Redesigning a minibinder for a MarR family regulator

The target, a MarR family transcriptional regulator from Alphaproteobacteria: MEFELSGHAGLKLWKQALTNIVFKKGPDLTTRQLSVLLIVFLEPKKHTVRGLAASLNVSKPVITRCIDSLSIQGLVKRVRDEEDRRSVLIQRTVKGAVFLTDFAELIEKSYLENQVKLNNI

The starting minibinder, 71 residues long: DNKRIERAIKIFKAYKKFFEKDDDVNKEEVAEEIVEEAEEEQGEKFKEKDKEYLIKLLLKFFDEALKEIKQ

This is the structural model for those sequences.
């Protein structure tokens, strides 16, 4: 699928998706929390606090607070690494997958609505 | 009944979109999470026999999904 995306069109998609999440009473996440959530779900690797901190160029305590908030909301979970029981992994949850699938659908809906408007000009 | 099972299958499909090359997934644990999420959405717990059937069905779907990924 080919995207044609200007900066303003991108902002409109972002705005529509975010405002629809608010209308549906979805989780109210900070930018850091949403970024952690997306990395955990979209990058197929073992996720650790150290790795996430490096990815976002923030301190480990900042990531720990993000994980605490996401975990309380059920969007991620901490599990012990079976290969290194001193290490903790950050893993996907079913609830997180449902949230991100809904978010992805809202983005798609916004894109299609913009395509219809562009074609009518 | 069928609507409750249908909701759990929809939740599995949502999870499956992120389930790619992750061989470390504990499918039994995830199947239980899917049942719990479906119970939360409905506001009602499954009867024990229905829960056992649904978990068995979900594990079968997981096995099929893993086979598709490894082809």
């Amino acid at each position: 699928m080919e995207f044609e995306l200007s900066g303003h069109a991108g902002l409109k998609l972002w705005k529509q998706a975010l405002t629809n999440i608010v209308f549906k009473k979805g989780p109210d996440l900070t930018t850091r929390q949403l970024s952690v959530l997306l990395i955990v779900f979209l990058e197929p690797k073992k996720h650790t606090v150290r790795g996430l901190a490096a990815s976002l160029n923030v301190s480990k305590p900042v990531i720990t607070r993000c994980i605490d908030s996401l975990s309380i909301q059920g969007l991620v979970k901490r599990v012990r690494d079976e290969e290194d029981r001193r290490s903790v992994l950050i893993q996907r949850t079913v609830k997180g997958a449902v949230f991100l699938t809904d978010f992805a659908e809202l983005i798609e809906k916004s894109y299609l609505e913009n395509q219809v408007k562009l074609n009518n000009i | 009944d069928n609507k409750r099972i249908e909701r759990a299958i929809k939740i599995f499909k949502a999870y499956k979109k992120f389930f790619e090359k992750d061989d470390d997934v504990n499918k039994e644990e995830v199947a239980e999470e899917i049942v719990e999420e479906a119970e939360e959405e409905q506001g009602e717990k499954f009867k024990e026999k229905d829960k056992e059937y649904l978990i068995k069905l979900l594990l079968k779907f997981f096995d099929e999904a893993l086979k598709e990924i490894k082809q």

The site centered on the target helix carrying V94, K95, A97, V98, L100 and T101, with F41 and L42 on another helix, R92 and T93 on a loop, and K77 on a strand. The binder met it with its first two helices. Every structure and binding outcome here was computed, not measured.

1. The first variant combined F18Y in helix 1 with E29R, I34L and E37K in helix 2, and was predicted to be a far weaker binder. It had no reliable pose. F18 had rested against the target's F41, L42, A97 and L100, a greasy spot that may not suit a hydroxyl. E29R also put a positive charge where a salt bridge to the target's K77 had been.

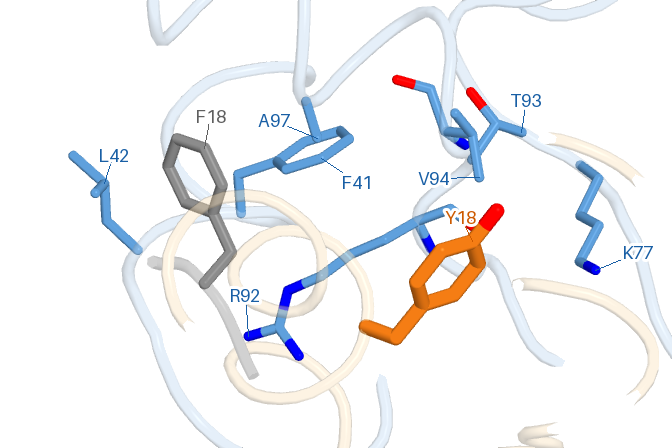
F18Y laid onto the earlier pose near the target's F41, L42 and A97, with the old side chain gray, the new one orange and target residues blue. Dashes in these pictures mark polar contacts in a single prediction; the text counts only contacts that most of the models share.

2. Next came V30I and E33Q in helix 2, probably a much worse binder. V30 had only grazed the target's V94, while E33 had packed against it, hydrogen-bonded to its backbone and paired with the target's K77. Added bulk or lost charge may have mattered, but no dependable pose emerged to tell them apart.

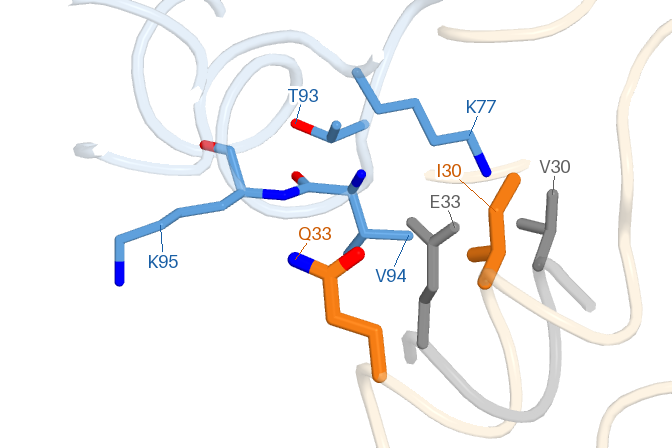
E33Q and V30I laid onto the earlier pose, beside the target's K77, T93, V94 and K95.

3. A14G, E29R, E33Q and I34Y together looked like a big step backward in the prediction, with no settled pose. Glycine removed the methyl that had touched the target's T101, and it tends to loosen helices. Both acidic partners of the target's K77 were also gone, and a large ring replaced I34 beside the target's V94.

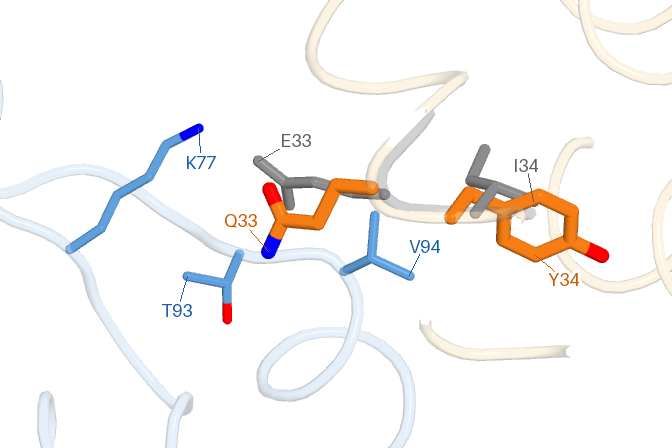
E33Q and I34Y laid onto the earlier pose, with the target's K77, T93 and V94.

4. With Y15R, K17M, F18W and V30L, predicted binding deteriorated sharply, and the binder could not be placed with confidence. Y15 had covered the target's T93, V94 and A97, and K17 had leaned on its T101. Putting a charge on that largely nonpolar surface while enlarging neighboring F18 may have disrupted the fit.

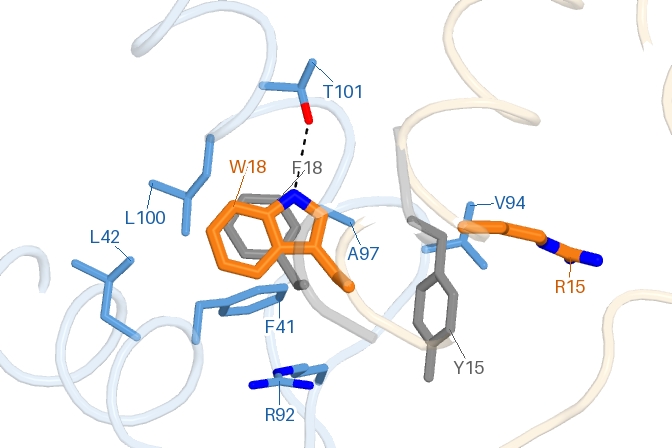
F18W and Y15R near the target's F41, L42, V94 and A97.

5. The model estimated that A14T, V30A, E37V and I55R boosted binding. Where A14 had reached only the target's T101, threonine also packed against A97 and V98. V37 kept the contact with the target's V94 and added K95. Small branched side chains plausibly suited this surface, although the binder's Y15 lost its contact with A97. A30 still only brushed the target's V94, and R55 in helix 3 made no lasting contact. All four changes entered the working design.

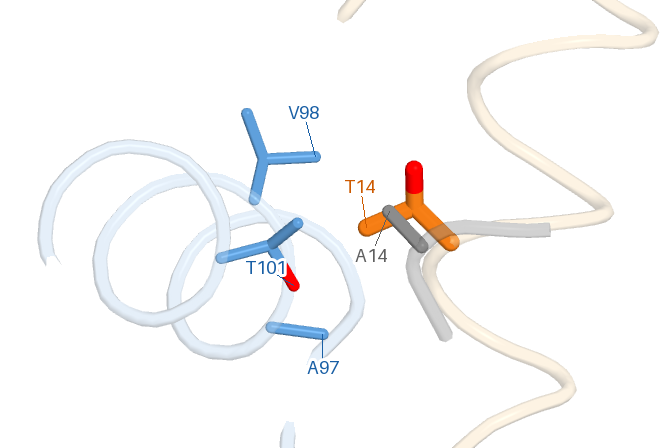
A14T beside the target's A97, V98 and T101.

6. For F18Y with the loop changes E20L and D24E, binding probably fell steeply. F18 had packed against the target's F41, R92 and A97, but tyrosine merely grazed T101, and the binder's F19 took over those three contacts. This suggested that the ring had been displaced from its site. L20 also lost the contact E20 had made with the target's P44, and E24 had no steady partner.

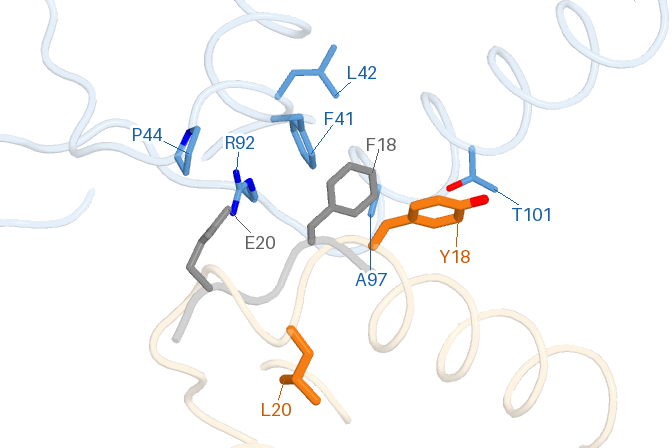
F18Y and E20L with the target's F41, L42, P44, R92, A97 and T101.

7. The F18Y and I34F variant, built from the working design, was computed to be much the weaker binder. It gave no trustworthy pose. Tyrosine at 18 had now featured in three large setbacks, though never alone, and phenylalanine may have been too bulky for the place I34 held against the target's V94.

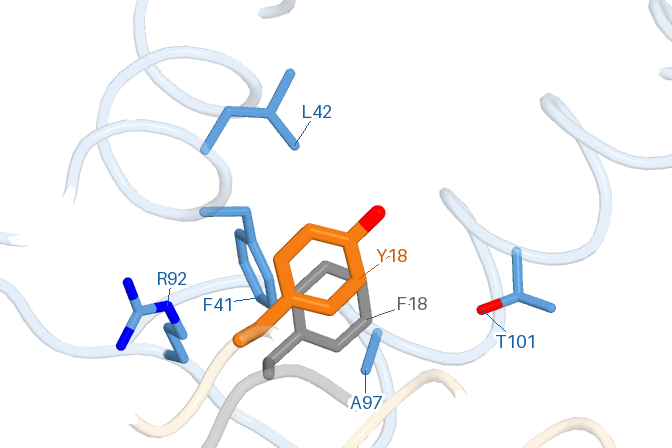
F18Y among the target's F41, L42, R92, A97 and T101.

8. E20R and D23P in the loop, with E41G in helix 2, were probably a change for the worse. The binder lost its packing against the target's P44 at position 20, along with faint contacts to R92 from 23 and V98 from 41. Adding a positive charge and removing a negative one near the target's R92 may also have hurt.

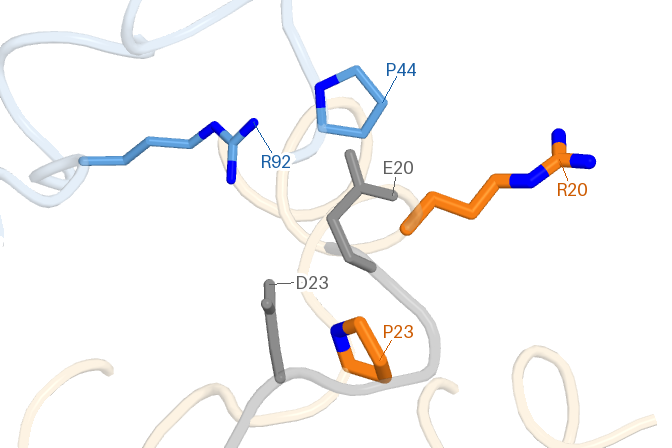
E20R and D23P near the target's P44 and R92.

9. E20D with I34Q looked like a major step backward in the model, and no convincing pose formed. Aspartate had less reach than the glutamate that touched the target's P44. Glutamine put a polar amide where isoleucine had met the target's V94, probably a poor match for a hydrophobic partner.

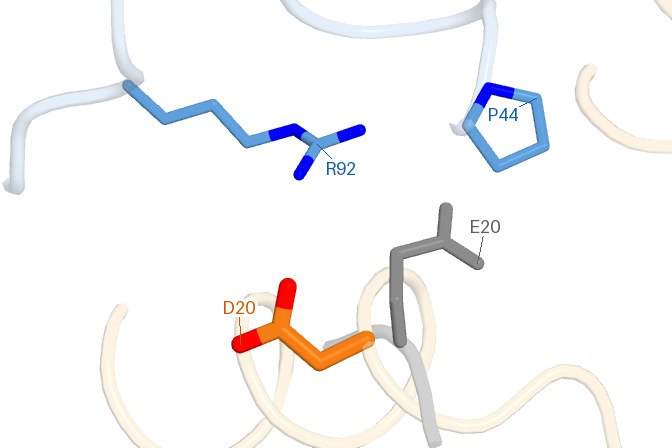
E20D beside the target's P44 and R92.

10. With D1S, E20F and E33Q, predicted binding improved. E20 had touched only the target's P44, whereas phenylalanine spread across L42, E43, P44 and R92, as a broad ring can over proline and the carbon stems of long side chains. The binder's Y15 regained the target's A97, and F18 regained L42. Q33 kept the packing and backbone hydrogen bond at the target's V94, so glutamine was workable here despite variants 2 and 3. S1 had no stable contact. All three changes joined the working design.

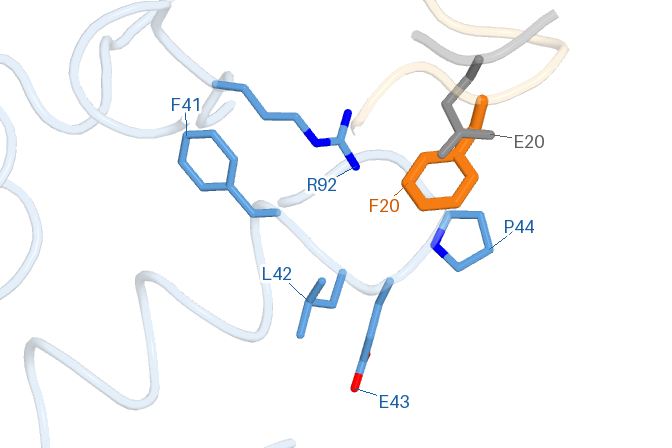
E20F with the target's F41, L42, E43, P44 and R92.

11. The model estimated that R7H, F20V and D24N left binding about the same. Valine retained only the target's P44, and the binder's F18 lost L42. H7 gave up a faint touch on the target's V98, while N24 skimmed its E82 and Q91. The contacts did not explain the tie, which cautioned against crediting the previous gain to F20 alone. The working design stayed as it was.

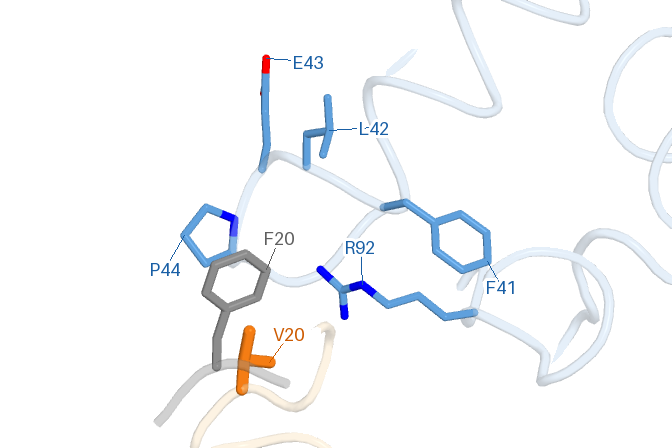
F20V with the target's F41, L42, E43, P44 and R92.

12. For Y15V, E29Y and I34Y, binding probably deteriorated badly, and the pose was uncertain. Valine was likely too short to cover the target's T93, V94 and A97 as Y15 had. Tyrosine at 29 could not keep the salt bridge to the target's K77, and at 34 it may have crowded V94.

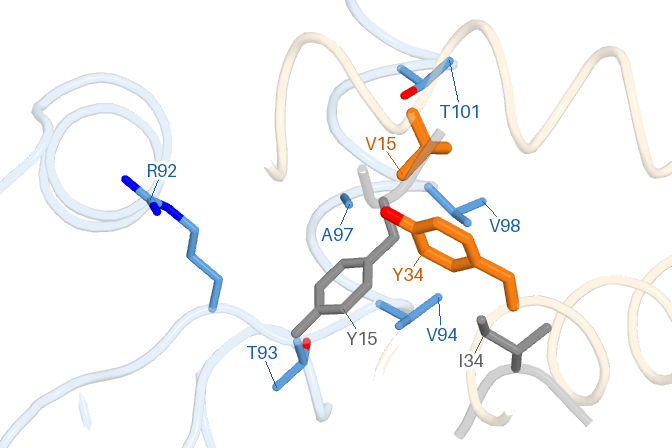
Y15V and I34Y around the target's T93, V94, A97 and V98.

13. The I11L, F18M and E40L variant was predicted to be far weaker than the working design, with no reliable pose. I11 and E40 had touched the target only lightly, which made F18M the likeliest cause. Methionine is hydrophobic, but lacks the rigid, flat face that had met the target's F41, L42 and A97.

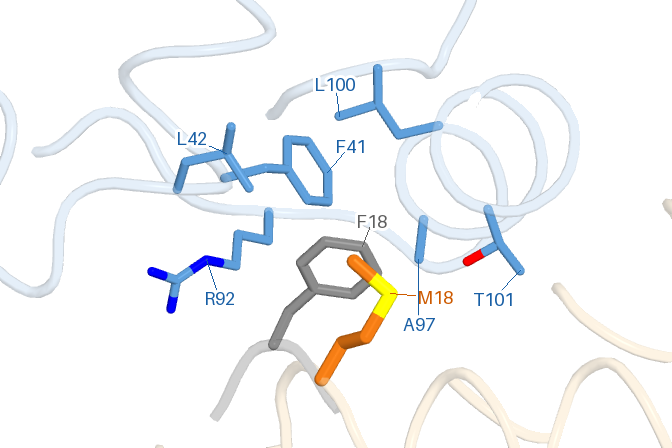
F18M near the target's F41, L42, A97 and L100.

14. A30V with Q33H probably made a much worse binder. Histidine still packed against the target's V94 but lost the hydrogen bond to its backbone, perhaps because a stiff ring could not reach as glutamine had. Valine at 30, the starting residue, grazed the same valine just as alanine had. Elsewhere, the binder's F20 lost the target's E43, and V37 lost K95.

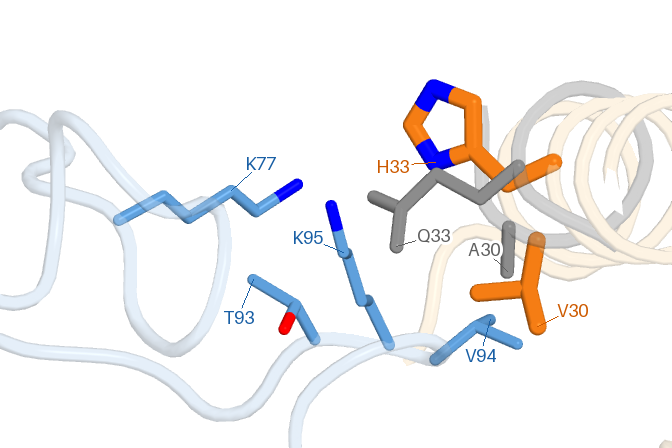
Q33H and A30V beside the target's K77, T93, V94 and K95.

15. F18W with D24P looked like a large step backward in the prediction. Tryptophan itself gained contacts, adding the target's L100 and hydrogen bonds to T101 and the A97 backbone. However, the binder's T14 lost A97, and F20 lost L42 and E43. The larger ring may have pushed its neighbors away, or proline, which gave up a light touch on the target's Q91, may have reshaped the loop.

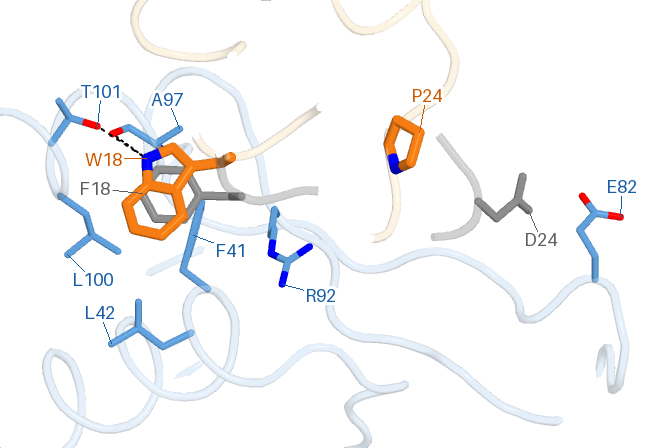
F18W and D24P with the target's F41, L42, E82, R92, A97, L100 and T101.

16. With N26D in the loop and I69L in helix 3, predicted binding improved. Neither position touched the target steadily before or after, so contacts offered no explanation. Aspartate can cap the start of a helix and leucine favors helices, so a steadier fold was one possibility. Both changes were kept.

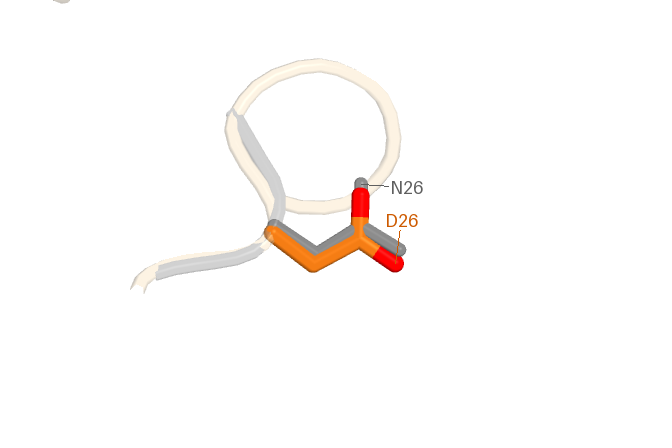
N26D, with no target residue close enough to be drawn.

That variant was the best overall, with a confidently modelled interface and far better predicted binding than the start. It carried D1S, A14T, E20F, N26D, V30A, E33Q, E37V, I55R and I69L.

The final sequence: SNKRIERAIKIFKTYKKFFFKDDDVDKEEAAEQIVEVAEEEQGEKFKEKDKEYLRKLLLKFFDEALKELKQ

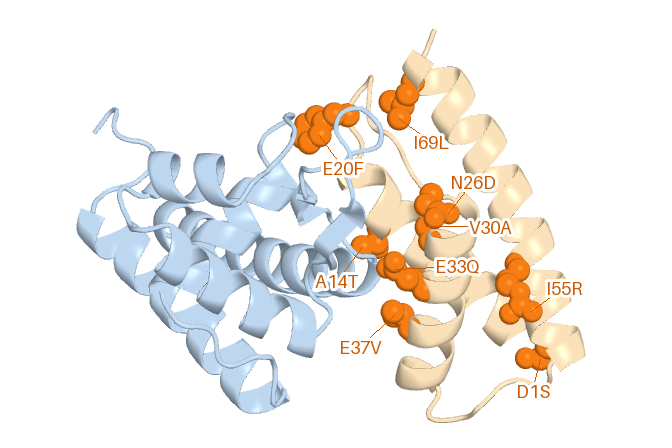
The final complex, with the target pale blue, the binder pale orange and side chains that differ from the start as orange spheres.

What does this target want from a binder? Changes always came in groups, so the lessons for single positions are inferences. The predictions favor phenylalanine at binder position 18, against the target's F41, L42, A97 and L100, and tyrosine at 15, over T93, V94 and A97. Beside them, a small branched threonine at 14 suits the target's A97, V98 and T101. Phenylalanine at 20 covers the target's P44 and its neighbors, though a variant with valine did about as well.

Around the target's V94, the predictions favor isoleucine at 34, valine at 37, a small residue at 30, and glutamine or glutamate at 33 to hydrogen-bond with the backbone. At the edges, the binder's E29 and D23 supply negative charges for the target's K77 and R92. The changes to avoid are those seen only in variants with weaker predicted binding, chiefly tyrosine, tryptophan or methionine at 18, histidine at 33, proline at 23 or 24, and every replacement tried for Y15, E29 or I34.